# Worked Problems in Nanobody Design: Binding a GHMP Kinase C-Terminal Domain

The target is a GHMP kinase C-terminal domain-containing protein from Xanthomonas arboricola pv. pruni; the sequence used may be one domain of it.

Target sequence: MQSMTIEQLRAANVAGGVAGVTLKGSGGAFLVQIATRSGAQAVLAKARSVEPRRFGNPASAFNVLRDIEGRQGFV

The site combines helix, strand and loop. Helical residues include L9, N13, P58, A59, F62, L65, R66, D67, I68 and E69; strand residues run from G20 to G25; loops add V18 and G70 to Q72. Greasy side chains thus sit beside charged ones.

The binder is a nanobody, numbered sequentially along its chain rather than by an antibody scheme.

Starting nanobody: QVQLQESGGGLVQPGGSLRLSCAASGSISSISAMGWYRQAPGKQREPVAISLSGSIRAYAEPVKGRFTISRDNAQNKVYLQMNSLKPEDTAVYYCWLRLRGRSEGSWGQGTQVTVSS

The predicted pose of the binder on its target:
Amino acid sequence: MQSMTIEQLRAANVAGGVAGVTLKGSGGAFLVQIATRSGAQAVLAKARSVEPRRFGNPASAFNVLRDIEGRQGFV
Amino acid sequence: QVQLQESGGGLVQPGGSLRLSCAASGSISSISAMGWYRQAPGKQREPVAISLSGSIRAYAEPVKGRFTISRDNAQNKVYLQMNSLKPEDTAVYYCWLRLRGRSEGSWGQGTQVTVSS
Repeated sequence: MQSMTIEQLRAANVAGGVAGVTLKGSGGAFLVQIATRSGAQAVLAKARSVEPRRFGNPASAFNVLRDIEGRQGFV
Repeated sequence: QVQLQESGGGLVQPGGSLRLSCAASGSISSISAMGWYRQAPGKQREPVAISLSGSIRAYAEPVKGRFTISRDNAQNKVYLQMNSLKPEDTAVYYCWLRLRGRSEGSWGQGTQVTVSS
């Protein structure tokens, strides 16, 4: 399983390279799984890491995804 | 102010389909995200699907492959196509959006979806 940081996911979103995103349960936490248009699968990782980012509940994961295109000027 | 109007809910048999619609009106600038949440009786509201202005469409695992979110940015609408419905999909479905530059989102009033034979 490849990994992708939030910054890589944001860039892929702008470029149109994301085929889909699924919030999956894993060991009492939730992971964000990304399918790319090339057919690869990746997991959302912690910043500057390959370690999967784990969320305690699904709302937290969706909040992160909602913030990718966030408020104007947040970058 | 942004107002959200949901429609398309109802009673449907297991295996059936429904299409929810949500129209945003009012003082609308650029929409950064739109989505659907649901709440079953006695449970907390949970995310179902979210659509960003780019290519990201995210789904909760229980609905992946059965539900499809889409949006019409020109008309400020979001849709949820719900196929292969199951009794556990029974809930009030809420539309949600957030405008670019805002920290808070807006919620619709909800539309009831009931899946029962």

In the starting model, CDR2 lies against the target's strand, where binder R57 and Y59 pair backbone to backbone with target V21 and L23. In CDR3, binder W96 packs on target R66, and binder R98 forms a salt bridge with target D67.

Every structure here, and every gain, loss or tie, is a computed estimate, not a measurement. Each mutant is built on the current lead, and replaces it only if predicted to bind better.

## S32R

Problem: Binder S32 sits in CDR1, at the rim of the interface. Suppose someone swapped in S32R. Would that be an upgrade for binding?

Solution: No, a downgrade, by prediction. S32 only grazes target E69 and G70, and R32 only grazes E69 and F74. The long, charged side chain seems to gain no firm partner to repay its bulk.

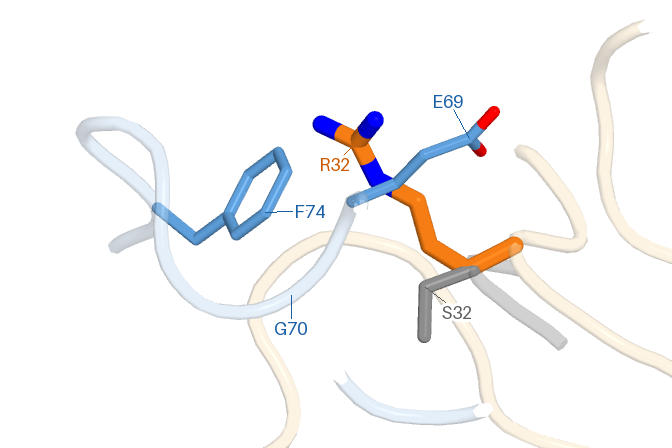
Close-up of S32R near target E69, G70 and F74, with the old side chain gray, the new one orange and the target's residues blue. In every panel, a dashed line is a polar contact in that particular model; the description keeps to bonds found in a majority of the models.

## S55Y and A58Y

Problem: Both residues are small and lie in CDR2. Is binding better after S55Y and A58Y together, or not?

Solution: Not. It's predicted to be far worse. In the lead, S55 bonds through its backbone to target N13 and rests on G16, while A58 packs on V21 and F62. The mutant has no reliable modelled placement, so its contacts cannot be read. Two bulky rings may be too large for these close-fitting spots, though the pair cannot be separated.

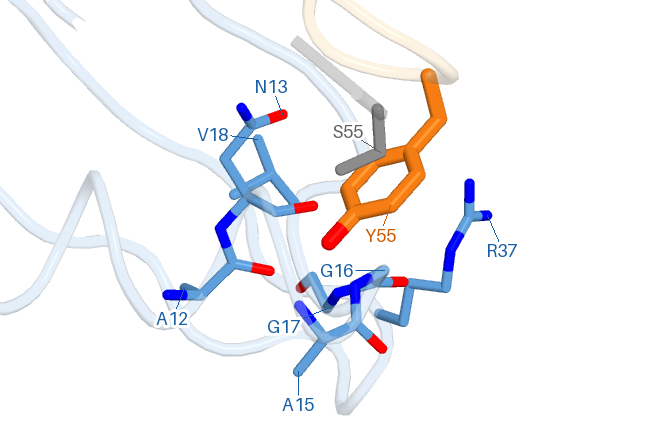
Close-up of S55Y, laid onto the earlier design's pose, near target N13, G16 and V18.

## I56F

Problem: Binder I56 is in the middle of CDR2. We would like to know whether the I56F mutant should be considered a downgrade from the current lead.

Solution: No, an upgrade, by prediction, and F56 is carried forward. I56 packs on target L9, N13 and V18 and makes a backbone hydrogen bond to N13. F56 gives up L9 and that bond but reaches V21, L65 and I68. The larger, greasy ring probably suits this nonpolar surface. In CDR3, R100 now packs on target G73 and G101 pairs with the backbone of R71, while S55 loses its contacts with N13 and G16.

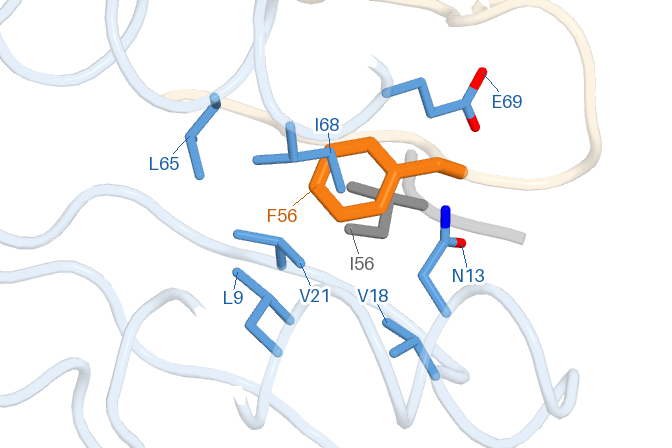
Close-up of I56F near target N13, V18, V21, L65 and I68.

## F56Y

Problem: This substitution adds one hydroxyl to the new CDR2 ring. Is the F56Y mutant a weaker or stronger partner for the target?

Solution: Weaker, it appears, and by a large predicted margin. F56 packs among target N13, V18, V21, L65 and I68; Y56 yields no trustworthy pose to compare. A polar hydroxyl is likely unwelcome among so many greasy neighbors.

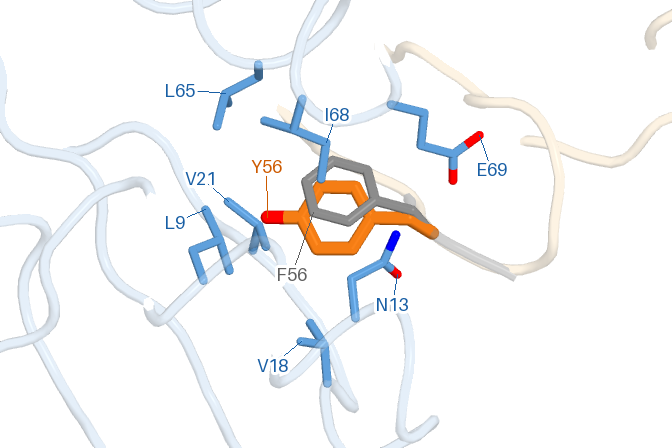
Close-up of F56Y, laid onto the earlier design's pose, near target V18, V21, L65 and I68.

## L52I and G54A

Problem: Both positions are in CDR2, near the target's E69. Suppose someone swapped in L52I and G54A. Would that be an upgrade?

Solution: No, a steep downgrade, by prediction. L52 packs on target R66, I68 and E69; I52 keeps only the first two. G54 grazes E69, and A54 has no steady contact. Nearby, S53 loses its side-chain hydrogen bond to E69, and R100 leaves G73. Isoleucine's different shape may fit less well here, but the two substitutions are not tested apart.

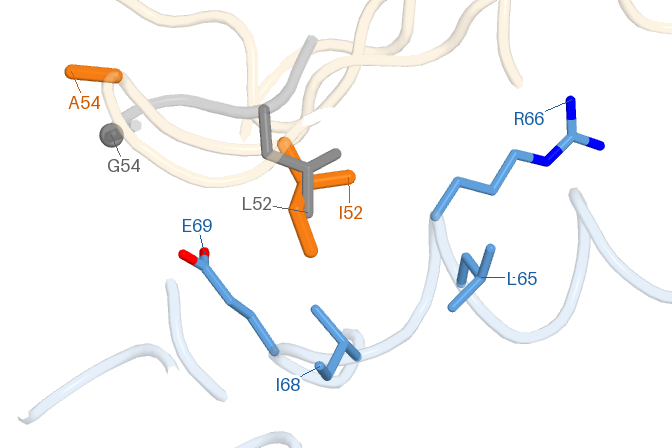
Close-up of L52I and G54A near target R66, I68 and E69.

## W96L and R102N

Problem: Both residues belong to CDR3. Is binding better after W96L and R102N, or not?

Solution: Not; the mutant is predicted to be worse. W96 packs on target R66, whereas L96 packs on F62 and the whole pose shifts. Y37 loses its hydrogen bond to R66, and P47 slides off A59 and F62 onto F30. Position 102 touches little before or after. Losing the broad aromatic surface over R66 may matter, though the pairing leaves this unproven.

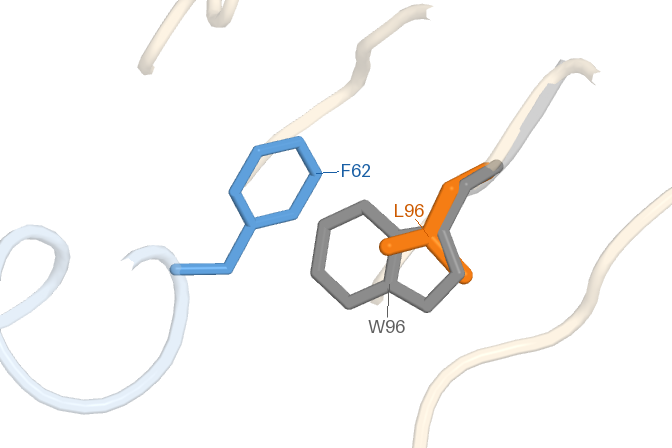
Close-up of W96L near target F62, with the old binder laid onto the new pose.

## I50Y

Problem: Binder I50 lies at the start of CDR2. We would like to know whether the I50Y mutant is a downgrade from the current lead.

Solution: Yes, a severe one, by prediction. I50 packs on target F62, L65 and R66, but Y50 leaves the model without a dependable pose. Tyrosine is probably too bulky, too polar, or both for this spot.

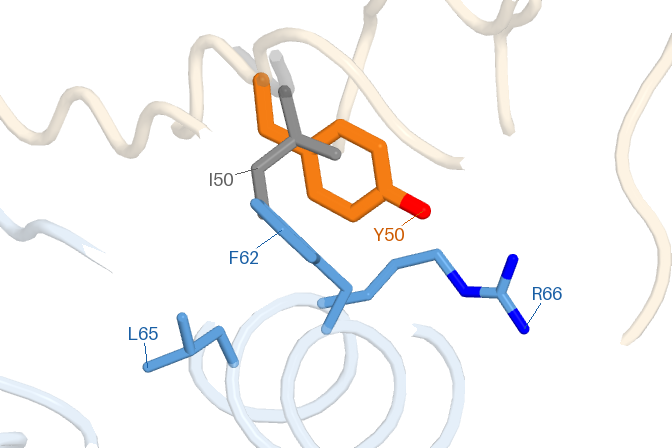
Close-up of I50Y near target F62, L65 and R66.

## R100E

Problem: This substitution reverses a charge in CDR3. Is the R100E mutant a weaker or stronger partner for the target?

Solution: Weaker, it appears, and far weaker in the prediction. R100 packs on target Q72 and G73; E100 merely brushes F74. G101 also loses its backbone pairing with R71, and P47 its packing on A59. The shorter side chain likely reaches less of the loop. Charge alone is a poor explanation, since target R71 lies nearby and might have favored glutamate.

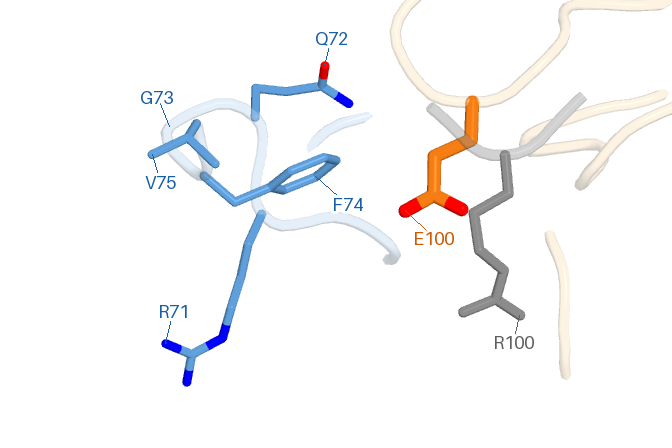
Close-up of R100E near target Q72, G73 and F74.

## Y59F and R102M

Problem: One substitution removes a hydroxyl in CDR2; the other removes a charge in CDR3. Suppose someone swapped in both. Would that be an upgrade?

Solution: Yes, an upgrade, by prediction, and F59 and M102 both join the current lead. The backbone pairing of residue 59 with target V21 and L23 is unchanged, and residue 102 only skims R71 either way. The gains appear elsewhere: the side chains of S32 and S53 form hydrogen bonds to the backbones of R71 and F74, while R100 leaves G73. Credit cannot be divided between the two.

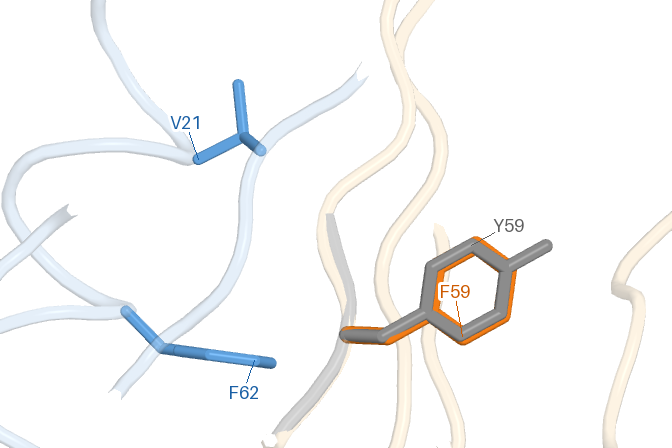
Close-up of Y59F near target V21 and F62.

## S53G and F56G

Problem: Two CDR2 side chains are stripped away. Is binding better after S53G and F56G, or not?

Solution: Not. It's far worse in the prediction. S53 hydrogen-bonds to target E69 and to the backbone of F74; G53 only grazes N13 and E69. F56 packs on N13, V18, V21, L65 and I68; G56 keeps just a backbone hydrogen bond to N13. L52 moves toward V21 and L65 but leaves R66 and E69. Glycine has no side chain to fill the space, which probably hurts, though the two losses are not separated.

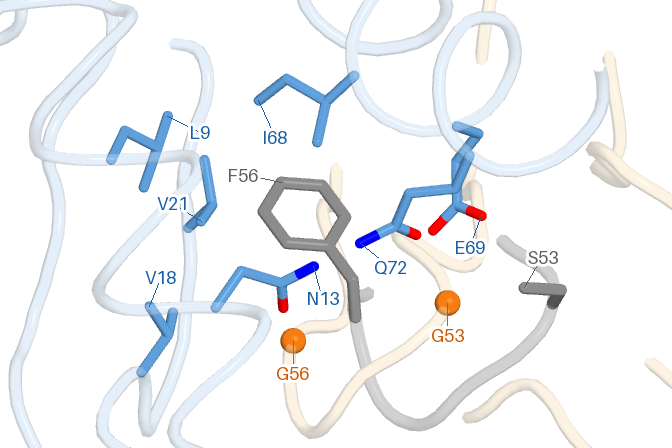
Close-up of F56G and S53G near target N13, V18, V21, I68 and E69.

## F59N and W96D

Problem: Polar residues replace two aromatic ones, in CDR2 and CDR3. We would like to know whether this mutant is a downgrade from the current lead.

Solution: Yes, a large one, by prediction. N59 keeps the backbone pairing with target V21 and L23, but D96 loses W96's packing on R66. I50 also leaves R66, and P47 leaves A59. Aspartate's opposite charge does not secure R66 here, perhaps because its side chain is so small. The share owed to each substitution stays unknown.

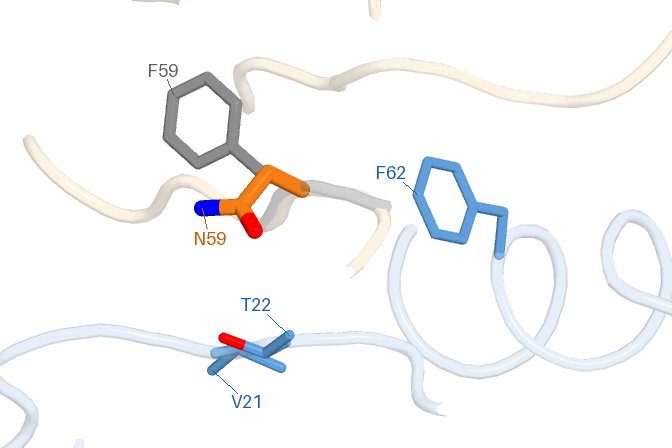
Close-up of F59N near target V21, T22 and F62.

## I50L

Problem: This CDR2 substitution rearranges a greasy side chain without changing its size much. Is the I50L mutant a weaker or stronger partner for the target?

Solution: Stronger, it appears from the prediction, and L50 is carried forward. Both side chains pack on target F62, L65 and R66. The one listed gain is A58 packing on F62. Leucine's shape may simply fit better, but the contacts explain little.

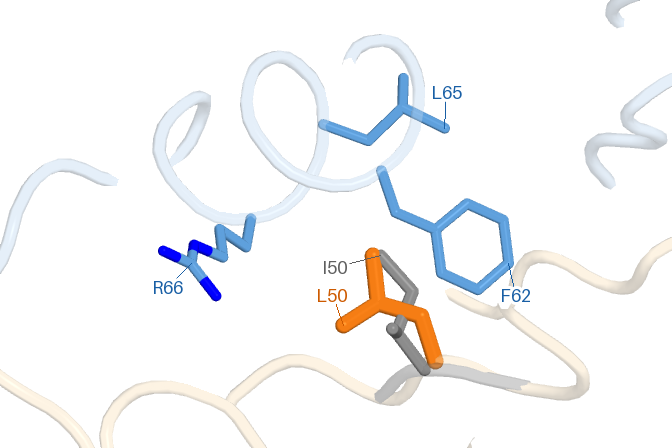
Close-up of I50L near target F62, L65 and R66.

## A58G and G101L

Problem: CDR2 loses a methyl group while CDR3 gains a bulky side chain. Suppose someone swapped in both. Would that be an upgrade?

Solution: No, a major downgrade, by prediction. A58 packs on target V21 and F62; G58 only grazes them. G101 pairs with the backbone of R71, while L101 loses that and brushes F74. Leucine's bulk may disturb the close backbone approach, but either substitution could be to blame.

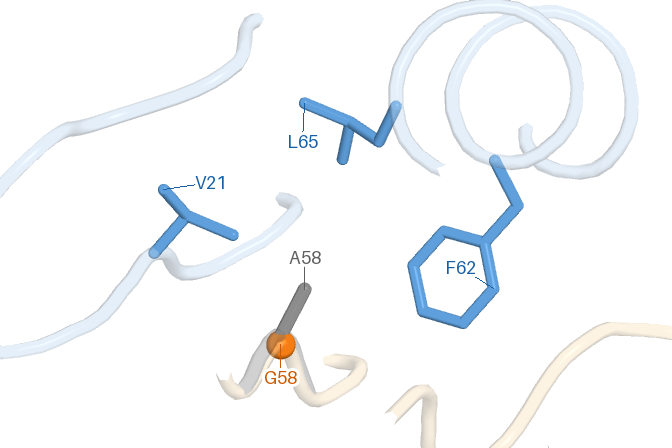
Close-up of A58G near target V21 and F62.

## R100H

Problem: The same CDR3 position now takes a shorter, aromatic side chain. Is binding better after R100H, or not?

Solution: Not better; predicted to be essentially unchanged, so R100 stays. In the current lead R100 only skims target R71, Q72 and V75, while H100 packs on Q72. One modest contact seems to stand in for several faint ones.

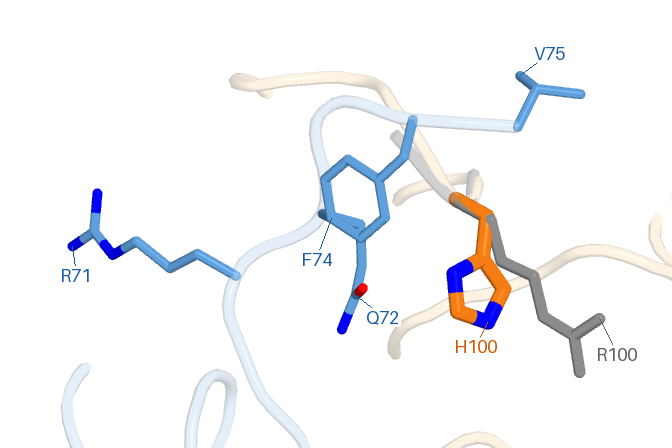
Close-up of R100H near target R71, Q72 and V75.

## F59P and R100P

Problem: Proline enters both CDR2 and CDR3. We would like to know whether this mutant is a downgrade from the current lead.

Solution: Yes, a drastic one, by prediction, with no pose worth reading. F59 pairs through its backbone with target V21 and L23, and proline lacks the backbone N–H such pairing commonly uses. That is a likely cause, but P100 comes along with it and may contribute.

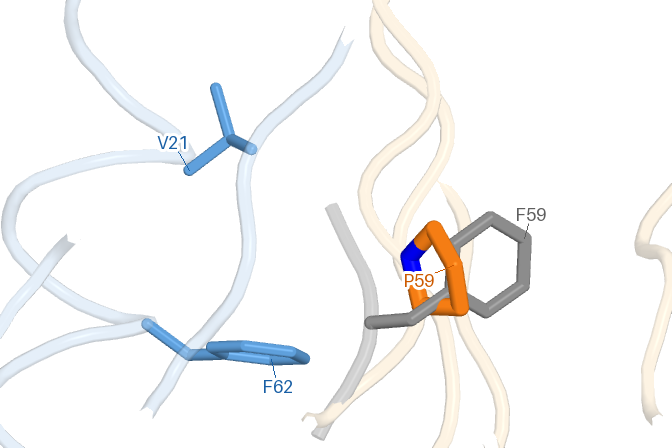
Close-up of F59P, laid onto the earlier design's pose, near target V21 and F62.

## F56I

Problem: This substitution restores the starting residue at position 56, in an otherwise changed binder. Is the F56I mutant a weaker or stronger partner for the target?

Solution: Weaker, it appears, and far weaker by prediction. I56 regains target L9 and a backbone hydrogen bond to N13, but loses F56's packing on L65 and I68, and L52 leaves R66. The ring's greater greasy surface probably outweighs the extra hydrogen bonds, including new ones from G54 and S55.

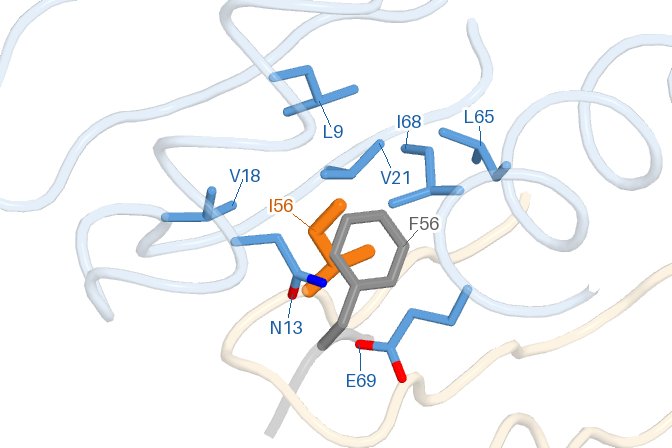
Close-up of F56I near target L9, N13, V18, L65 and I68.

## W96Q

Problem: CDR3's tryptophan gives way to a polar side chain, this time alone. Suppose someone swapped in W96Q. Would that be an upgrade?

Solution: No, a downgrade, by prediction. W96 packs on target R66, and Q96 hydrogen-bonds to it instead. New packing by A33 on R66, Y37 on F62 and F56 on L9 does not rescue the mutant. The flat aromatic surface likely matters more than one polar bond.

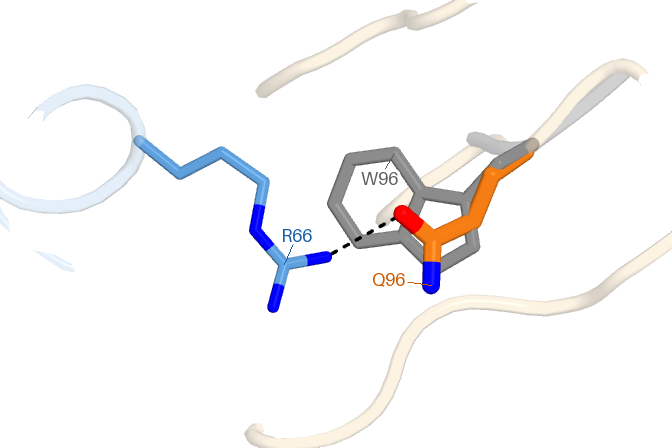
Close-up of W96Q near target R66.

## L99W

Problem: Binder L99 is in CDR3. Is binding better after L99W, or not?

Solution: Not better; the prediction is a near tie, and L99 stays. L99 has no steady target contact, and W99 only grazes R71. A larger side chain probably adds little where it finds so little to touch.

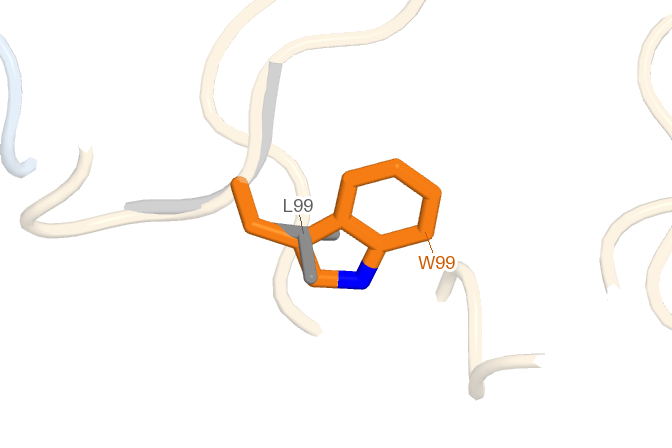
Close-up of L99W, with no target residue close enough to be drawn.

## The Final Design

The overall best is the starting nanobody with I50L, I56F, Y59F and R102M. It is predicted to be far better than the start, with a confidently modelled interface.

Final nanobody: QVQLQESGGGLVQPGGSLRLSCAASGSISSISAMGWYRQAPGKQREPVALSLSGSFRAFAEPVKGRFTISRDNAQNKVYLQMNSLKPEDTAVYYCWLRLRGMSEGSWGQGTQVTVSS

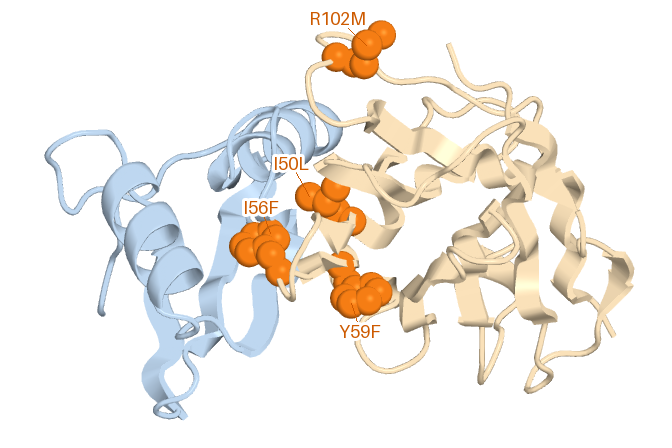
The whole final complex, target pale blue and binder pale orange, with the side chains that differ from the start as orange spheres.

## What This Target Wants from a Binder

The predictions favor a greasy CDR2 core. Position 56 is the clearest case: phenylalanine, facing target V18, V21, L65 and I68, outranks isoleucine and tyrosine in single tests. Position 50 favors leucine over isoleucine, and tyrosine should be avoided. Leucine at 52 and alanine at 58 look well suited, but their replacements were tried only in pairs.

The strand wants an undisturbed backbone partner at 59. Phenylalanine does well there alongside R102M; proline looks risky, though it was tested only with a second proline.

In CDR3, position 96 favors tryptophan over target R66: glutamine alone is worse, and leucine and aspartate lose in pairs. Position 100 accepts arginine or histidine, but not glutamate. Glycine at 101 pairs with R71's backbone and is probably best left small. Position 99 offers little to gain, and arginine at 32 is best avoided.